# Mutating a minibinder against a DUF4304 protein

The starting design was a helical, 93-residue minibinder that rested helices 1, 4 and 5 against a largely loop-built face of its target, a DUF4304 domain-containing protein from Bacteroidota.

Target sequence: MNKKDLVKFLDEIFLPLDFKRKGNNWVSNGNIINKIVNLQKSQYSNSYYINYGYVLNSLPLDNFTYHVDNRLASKDKSEQELITDLLNLENDIDSEKRLVLLGNIINSKIVEEIKFISKEEDILRILKAREHLYTIPPFVLKYFDLRVK

Starting binder: MSKKEEEKLVKEYAKRAMKILKKARKEKKKKGDTDAKDIIDLAAKYLKKEDPELYTLIKEKLSRNIKVLIYNRIKRKYDTDIPEEMVKFLFEN

Computed backbone of the complex, before any changes:
Amino acid sequence: MNKKDLVKFLDEIFLPLDFKRKGNNWVSNGNIINKIVNLQKSQYSNSYYINYGYVLNSLPLDNFTYHVDNRLASKDKSEQELITDLLNLENDIDSEKRLVLLGNIINSKIVEEIKFISKEEDILRILKAREHLYTIPPFVLKYFDLRVK
Amino acid sequence: MSKKEEEKLVKEYAKRAMKILKKARKEKKKKGDTDAKDIIDLAAKYLKKEDPELYTLIKEKLSRNIKVLIYNRIKRKYDTDIPEEMVKFLFEN
């Protein structure tokens, strides 16, 4: 399985959800919230990261890519190892099995969140649920009257 | 500072920090150690010794806004996956 197959798979997930692909980015522009999914290649191996995040149209973006950014990950070590293995195209995982497992993870961790984000209050809910806010730009925190604890 | 000047500084600082991080990761990998805390602790020691100006900038002078931009550039440009320990180093005093 190669990168082109992975891109095609991500197209099948995100294009039906009103995303448009430009290179390694899938973008959905809403009235209030823009959504971005990104496929990032590792410098060290034929491995990938899936990044996703949100832009509030009411706020300047400045030098940031997102106002709220995330990476497909898990706090559970075994699930994180699985995510890493499924995104490593150097291993011998069967292509059909890889895409079924990766699809389940993407659906549960990205699609089930991203498809319900449409209003600023949805972004506030996500920010309040994060373990920390250190990597959120200060002006975004100020906008929502949040503090870094 | 202008947005262009900010972007230039962020690019420079991220490049310098990642050079040190890559050195620390390589050294720990030689000993079979992939623990994020161990790697970041060694990177902090290397940074303090080899780039003390950047160490001081990170710990004492850079705004949180600039640090967020540095973090994002390292995460996306330089292929790092040591998020929690790097966050602690950059943002916790």

Helix 1 met target Asp62 and Asn63. Helix 4 crossed target Phe64, Thr135 and Pro138 and ended beside the strand carrying Asp69 and Arg71, while helix 5 covered target Tyr134. All structures and binding effects here were computed, not measured. Each mutant was built on and compared with the best design so far, called the reference.

## Helix 4 and the flanking helices

Glu6Arg, Arg64Phe and Tyr78Asn were flagged for a large predicted affinity loss. Binder Glu6 had hydrogen-bonded to target Asn63, and binder Arg64 to the backbone of target Tyr134 and Ile136. A phenyl ring cannot donate such bonds, but the mutant could not be placed reliably, so the cause stayed uncertain.

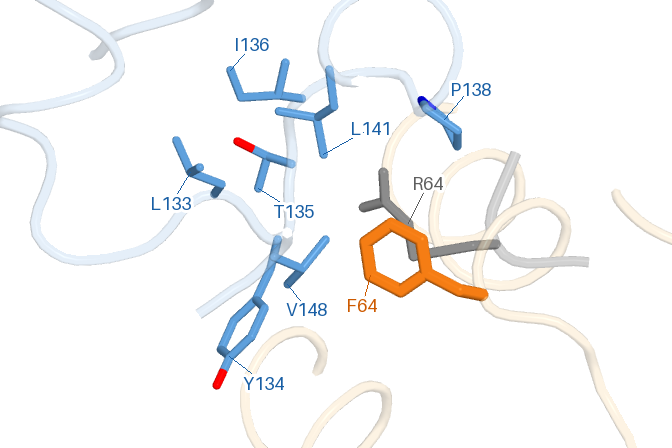
Arg64Phe near target Tyr134, Ile136 and Pro138, with the old side chain gray, the new one orange and target residues blue. Dashes in these pictures mark polar contacts in a single prediction; the discussion ignores those that don't recur across predictions.

Arg64Glu with Tyr78Met, compared with the reference, produced much looser predicted binding. Binder Glu64 lost the arginine's backbone bonds and only grazed target Pro138, while position 78 stayed peripheral. An acid probably suits backbone carbonyls poorly, though neither mutation was tested alone.

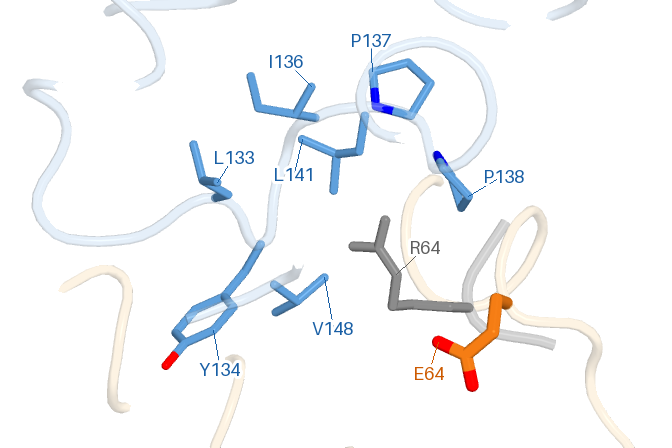
Arg64Glu beside target Tyr134, Ile136 and Pro138.

Had Lys3Ser and Glu6Thr been adopted, the target was expected to be held about equally tightly. The salt bridge to target Asp62 and binder Glu6's bond to target Asn63 disappeared, while the new serine bonded to Asn63. Those binder charges seemed dispensable.

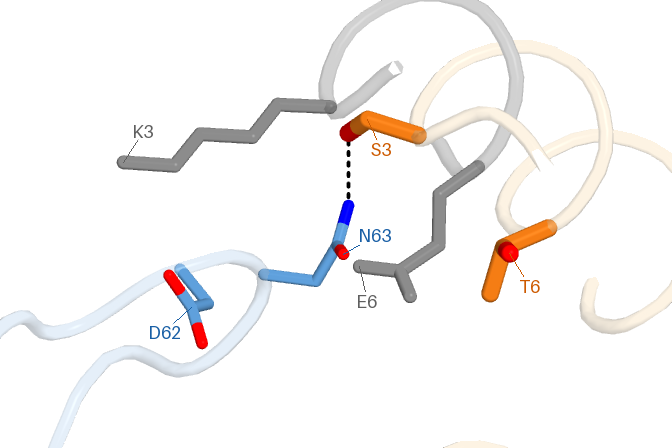
Lys3Ser and Glu6Thr beside target Asp62 and Asn63.

Glu7Asn with Phe91Val drew a flag for a large predicted drop in affinity. Binder Asn7 settled against target Asn63 and binder Val91 still met target Tyr134, but binder Val87 lost target His132. A small valine may cover the tyrosine less well than an aromatic ring, although the asparagine could also have contributed.

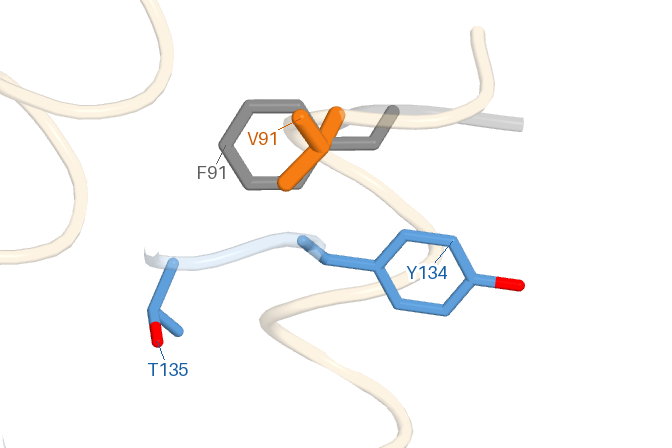
Phe91Val next to target Tyr134 and Thr135.

Against the reference, Glu6Val with Asp79Tyr gave roughly equivalent modelled binding. The valine replaced a hydrogen bond to target Asn63 with simple packing. Binder Asp79 had touched target Ser42, Gln43, Tyr44 and Tyr49, whereas the tyrosine kept only Tyr44, suggesting some tolerance along this edge.

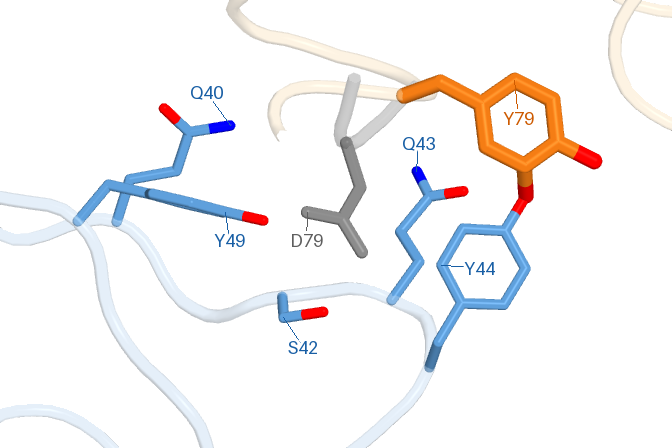
Asp79Tyr among target Ser42, Gln43, Tyr44 and Tyr49.

## Around target Tyr134 and Asn63

With Val87Lys in place, the target was predicted to be held far more weakly. Binder Val87 had nestled against target His132 and Tyr134; the lysine lay against Tyr134 and Thr135 instead. This single mutation suggested that the site prefers a compact hydrophobic group to a long, charged one.

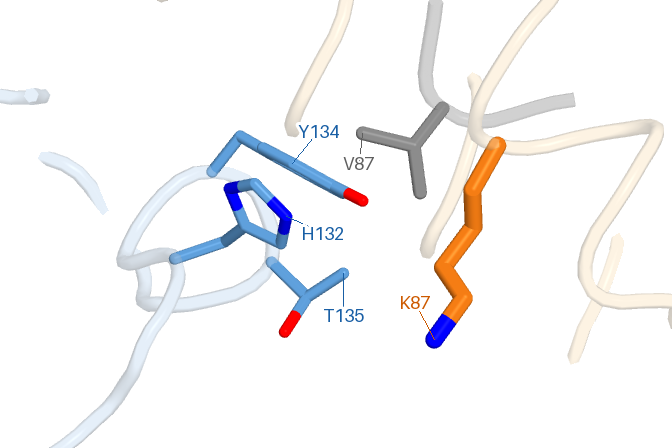
Val87Lys with target His132, Tyr134 and Thr135.

Glu7Leu was flagged for a predicted affinity gain. The glutamate had hardly reached target Asn63, while the leucine rested against it, plausibly adding contact without the cost of burying a charge. The mutation was carried into a new reference.

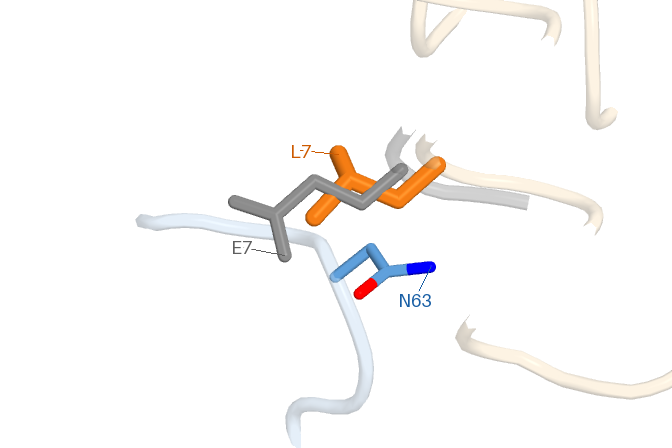
Glu7Leu beside target Asn63.

Pro83Leu with Glu92Met produced tighter predicted binding than that reference, and both were kept. Binder Leu83 brushed target Arg71, and binder Met92 met target Tyr134 as the glutamate had. Nearby, binder Tyr78 gained a backbone bond to target Arg71, while binder Arg76 let go of target Asn38 and Tyr66. Methionine may suit the aromatic surface better, but removing the proline could also have helped by resettling the adjoining loop.

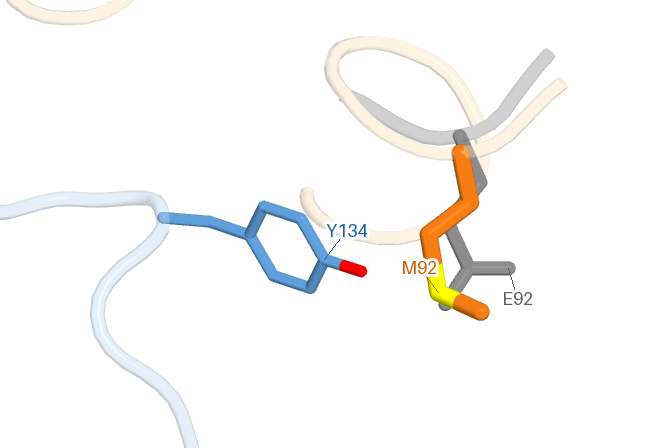
Glu92Met against target Tyr134.

## The loop before helix 5 and the binder's ends

Had Asp79Phe and Thr80Gln been adopted, the computed hold on the target would have been weaker. Binder Asp79 now lay lightly against target Tyr49 and Arg71, and the phenylalanine only skimmed Tyr49. Binder Thr80's packing against target Gln80 gave way to glancing contacts, so the added bulk apparently found no snug seat.

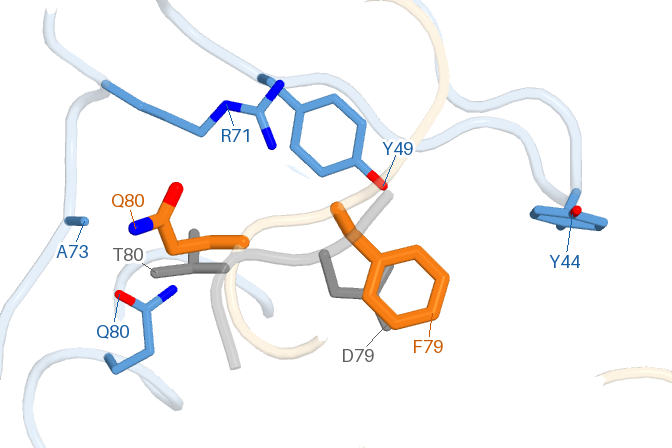
Thr80Gln and Asp79Phe near target Tyr49, Arg71, Ala73 and Gln80.

Asp79Pro alone was flagged for a predicted affinity loss. The proline sat more firmly on target Tyr49 and gave up only a faint touch on Arg71, so the contacts explained little. Its rigid backbone may have strained the loop.

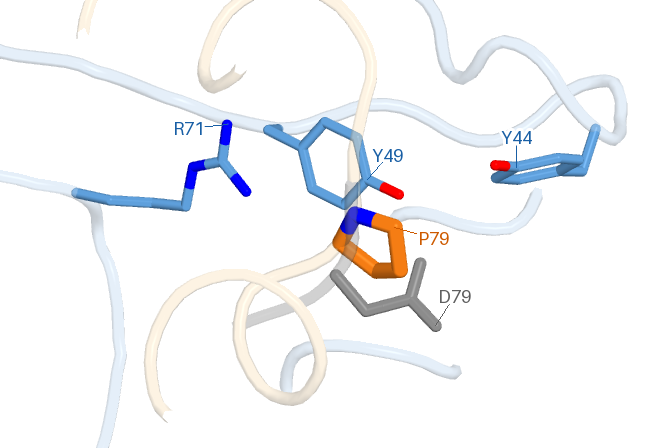
Asp79Pro near target Tyr44, Tyr49 and Arg71.

Leu7Glu, Met86Leu and Met92Glu, set against the reference, produced far looser modelled binding. Binder position 7 again scarcely reached target Asn63, position 92 stayed on target Tyr134, and position 86 had no lasting contact either way. Restoring the glutamates probably undid useful nonpolar packing, though an effect of Leu86 within the binder could not be excluded.

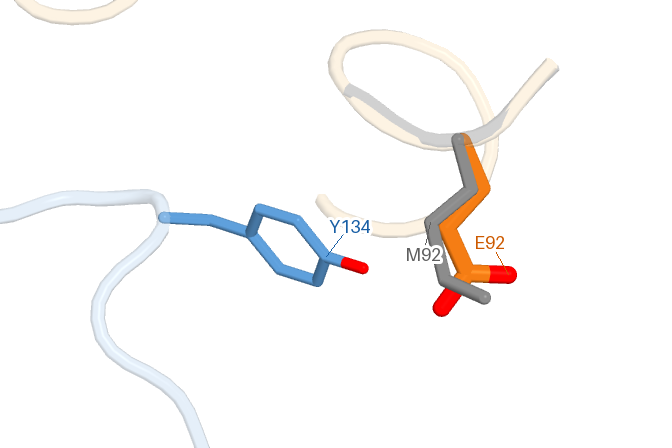
Met92Glu against target Tyr134.

With Lys3Gln, the target was expected to be held about as tightly, and the reference stayed unchanged. Glutamine exchanged the salt bridge to target Asp62 for a hydrogen bond and kept the backbone bond to Asn63. A neutral donor seemed sufficient.

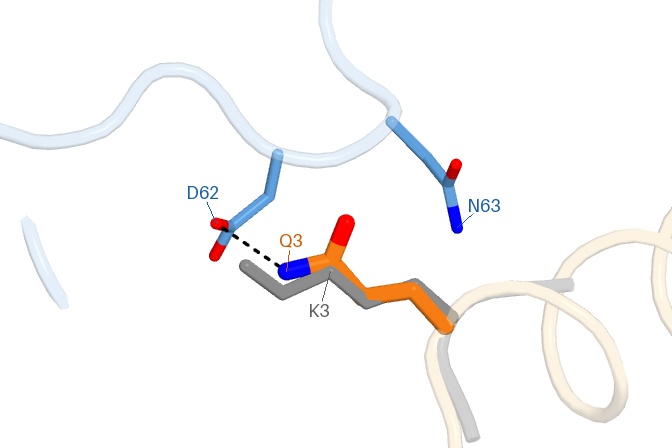
Lys3Gln beside target Asp62 and Asn63.

## Along helix 4 and its neighbours

Tyr71Arg, Lys75Arg and Lys77Arg raised a flag for a large predicted affinity loss. The contacts did not explain it: binder Arg71 gained a salt bridge to target Asp69, and binder Arg75 added bonds to target Gln40, Asn51 and Asn70. Crowding positive charge near the target's own Arg71 may have outweighed those additions.

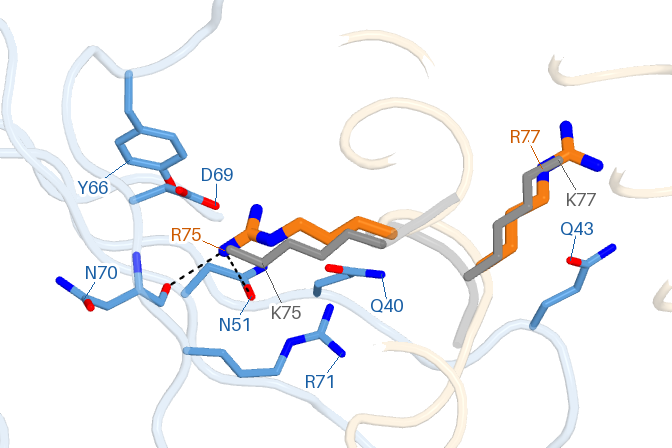
Lys75Arg and Lys77Arg near target Gln43, Asn51, Asp69 and Arg71.

Lys3Tyr, Arg76His and Met92Tyr gave much looser computed binding than the reference. Binder His76 engaged target Gln40 more closely and binder Tyr92 remained on target Tyr134, but the salt bridge to target Asp62 vanished. Helix 4 also lost contacts with target Phe64 and Pro138, hinting that the combination unsettled the central packing.

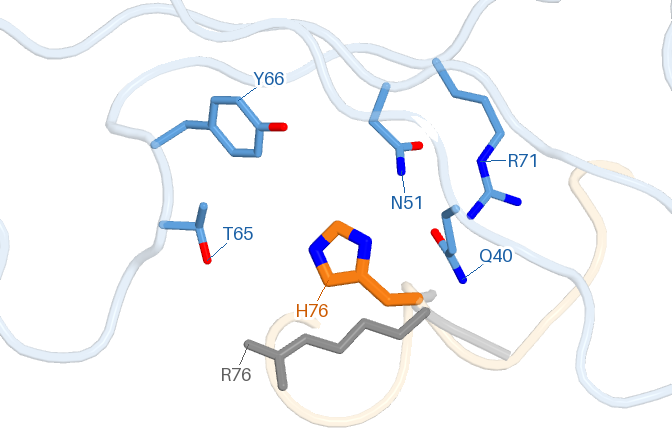
Arg76His near target Gln40, Asn51 and Tyr66.

Had Arg64Ala, Leu69Ile and Asp79Pro been adopted, the predicted hold would have been far weaker. The alanine gave up backbone bonds to target Leu133, Tyr134 and Ile136, and the isoleucine kept target Phe64 but lost Asn63. Helix 1 lost bonds to Asn63 as well. The proline had already been unfavorable alone, so the blame may have been shared.

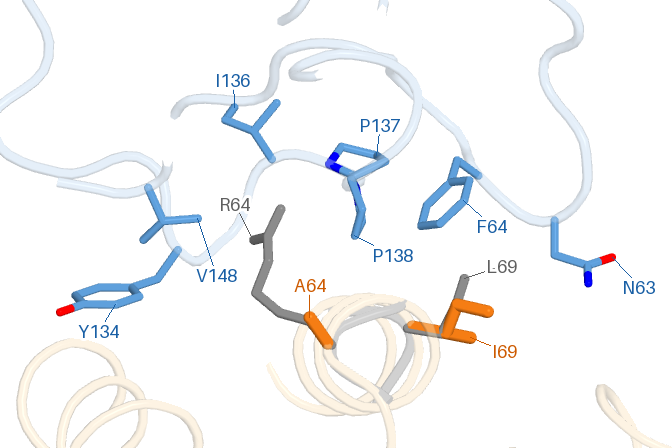
Arg64Ala and Leu69Ile near target Asn63, Phe64, Ile136 and Pro138.

Lys3Gln, Arg64Ala and Asn65Tyr were flagged for a predicted affinity gain, and all entered the reference. The alanine again surrendered the arginine's backbone bonds. However, binder Tyr65 kept the asparagine's contacts with target Phe64 and Pro138, reached Phe139 and hydrogen-bonded to Asp62. Since Lys3Gln alone had changed little, the likeliest reading was that the ring filled this hydrophobic patch well enough to cover for the missing arginine, although Asn65Tyr was never isolated.

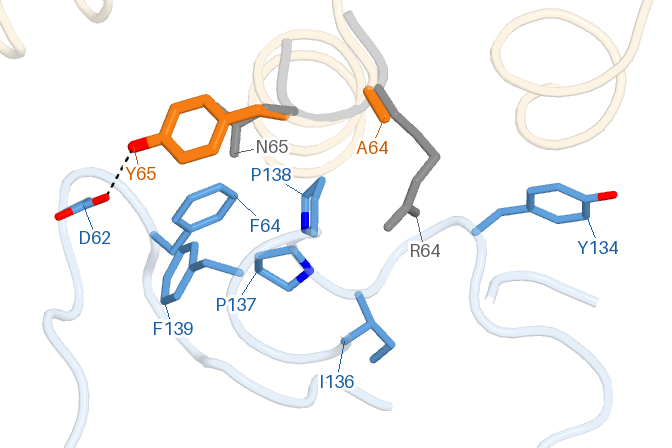
Asn65Tyr and Arg64Ala among target Asp62, Phe64, Pro138 and Phe139.

Lys75Asp with Val87Leu, compared with the updated reference, produced far looser predicted binding. No dependable placement emerged for this mutant. Binder Lys75 had formed a salt bridge with target Asp69, which an aspartate would probably repel, and the larger leucine might also have fitted poorly against target His132 and Tyr134.

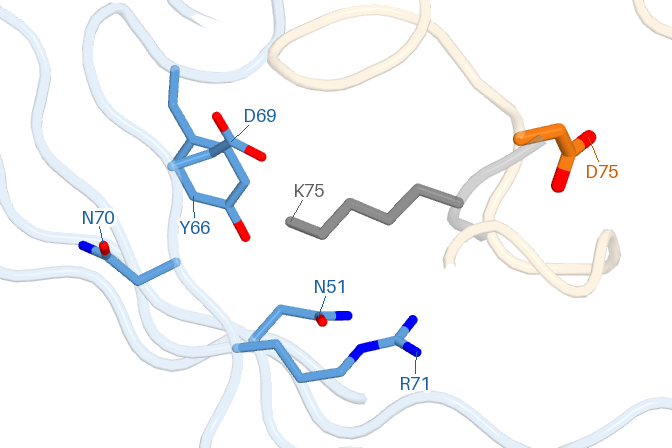
Lys75Asp laid onto the earlier design's pose, near target Asn51, Asp69 and Arg71.

With Leu7Thr, the target was expected to be held more weakly. Threonine hydrogen-bonded to target Asn63 where leucine had leaned on it, and binder Gln3 lost both its packing against target Asp62 and its backbone bond to Asn63. Nonpolar coverage appeared to be worth more here than a new polar bond.

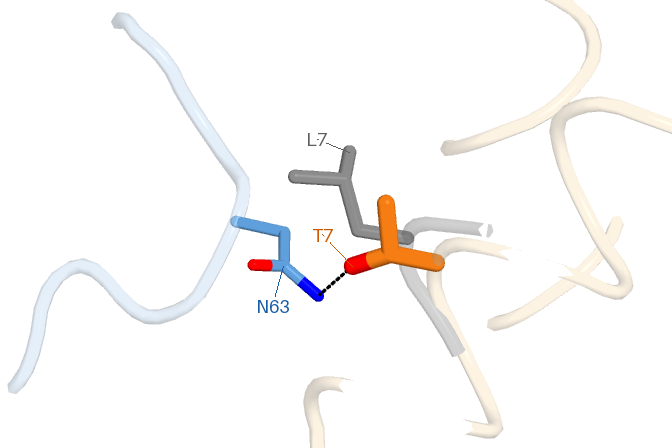
Leu7Thr beside target Asn63.

## The interface as a whole

The best design carried Lys3Gln, Glu7Leu, Arg64Ala, Asn65Tyr, Pro83Leu and Glu92Met. It was predicted to bind far better than the start, with a confidently modelled interface.

Final binder: MSQKEELKLVKEYAKRAMKILKKARKEKKKKGDTDAKDIIDLAAKYLKKEDPELYTLIKEKLSAYIKVLIYNRIKRKYDTDILEEMVKFLFMN

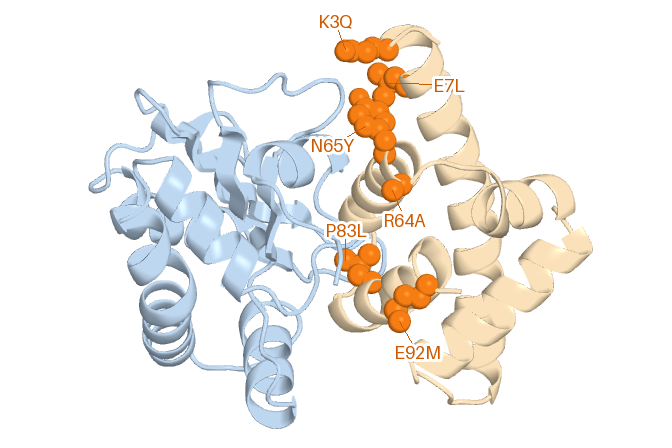
The final complex, with the target pale blue, the binder pale orange and side chains that differ from the start as orange spheres.

The predictions favored a hydrophobic helix 4 face, with binder Tyr65, Val68, Leu69 and Tyr71 spread over target Phe64 and the Thr135 to Phe139 stretch. At that helix's end, binder Lys75 paired with target Asp69, supported by backbone bonds to target Gln40 and Arg71. Around target Tyr134, they favored a compact Val87, an aromatic Phe91 and a nonpolar Met92 on the binder, the latter two judged only from combined mutations. Helix 1 did best with leucine at position 7 against target Asn63, while position 3 accepted lysine or a neutral hydrogen-bond donor.

The predictions argued against lysine at binder position 87, polar replacements for Leu7 and proline at 79. With less certainty, they also disfavored an acid at 75 and clustered arginines near the end of helix 4. Removing binder Arg64 fared well only in the mutant that also placed tyrosine at 65.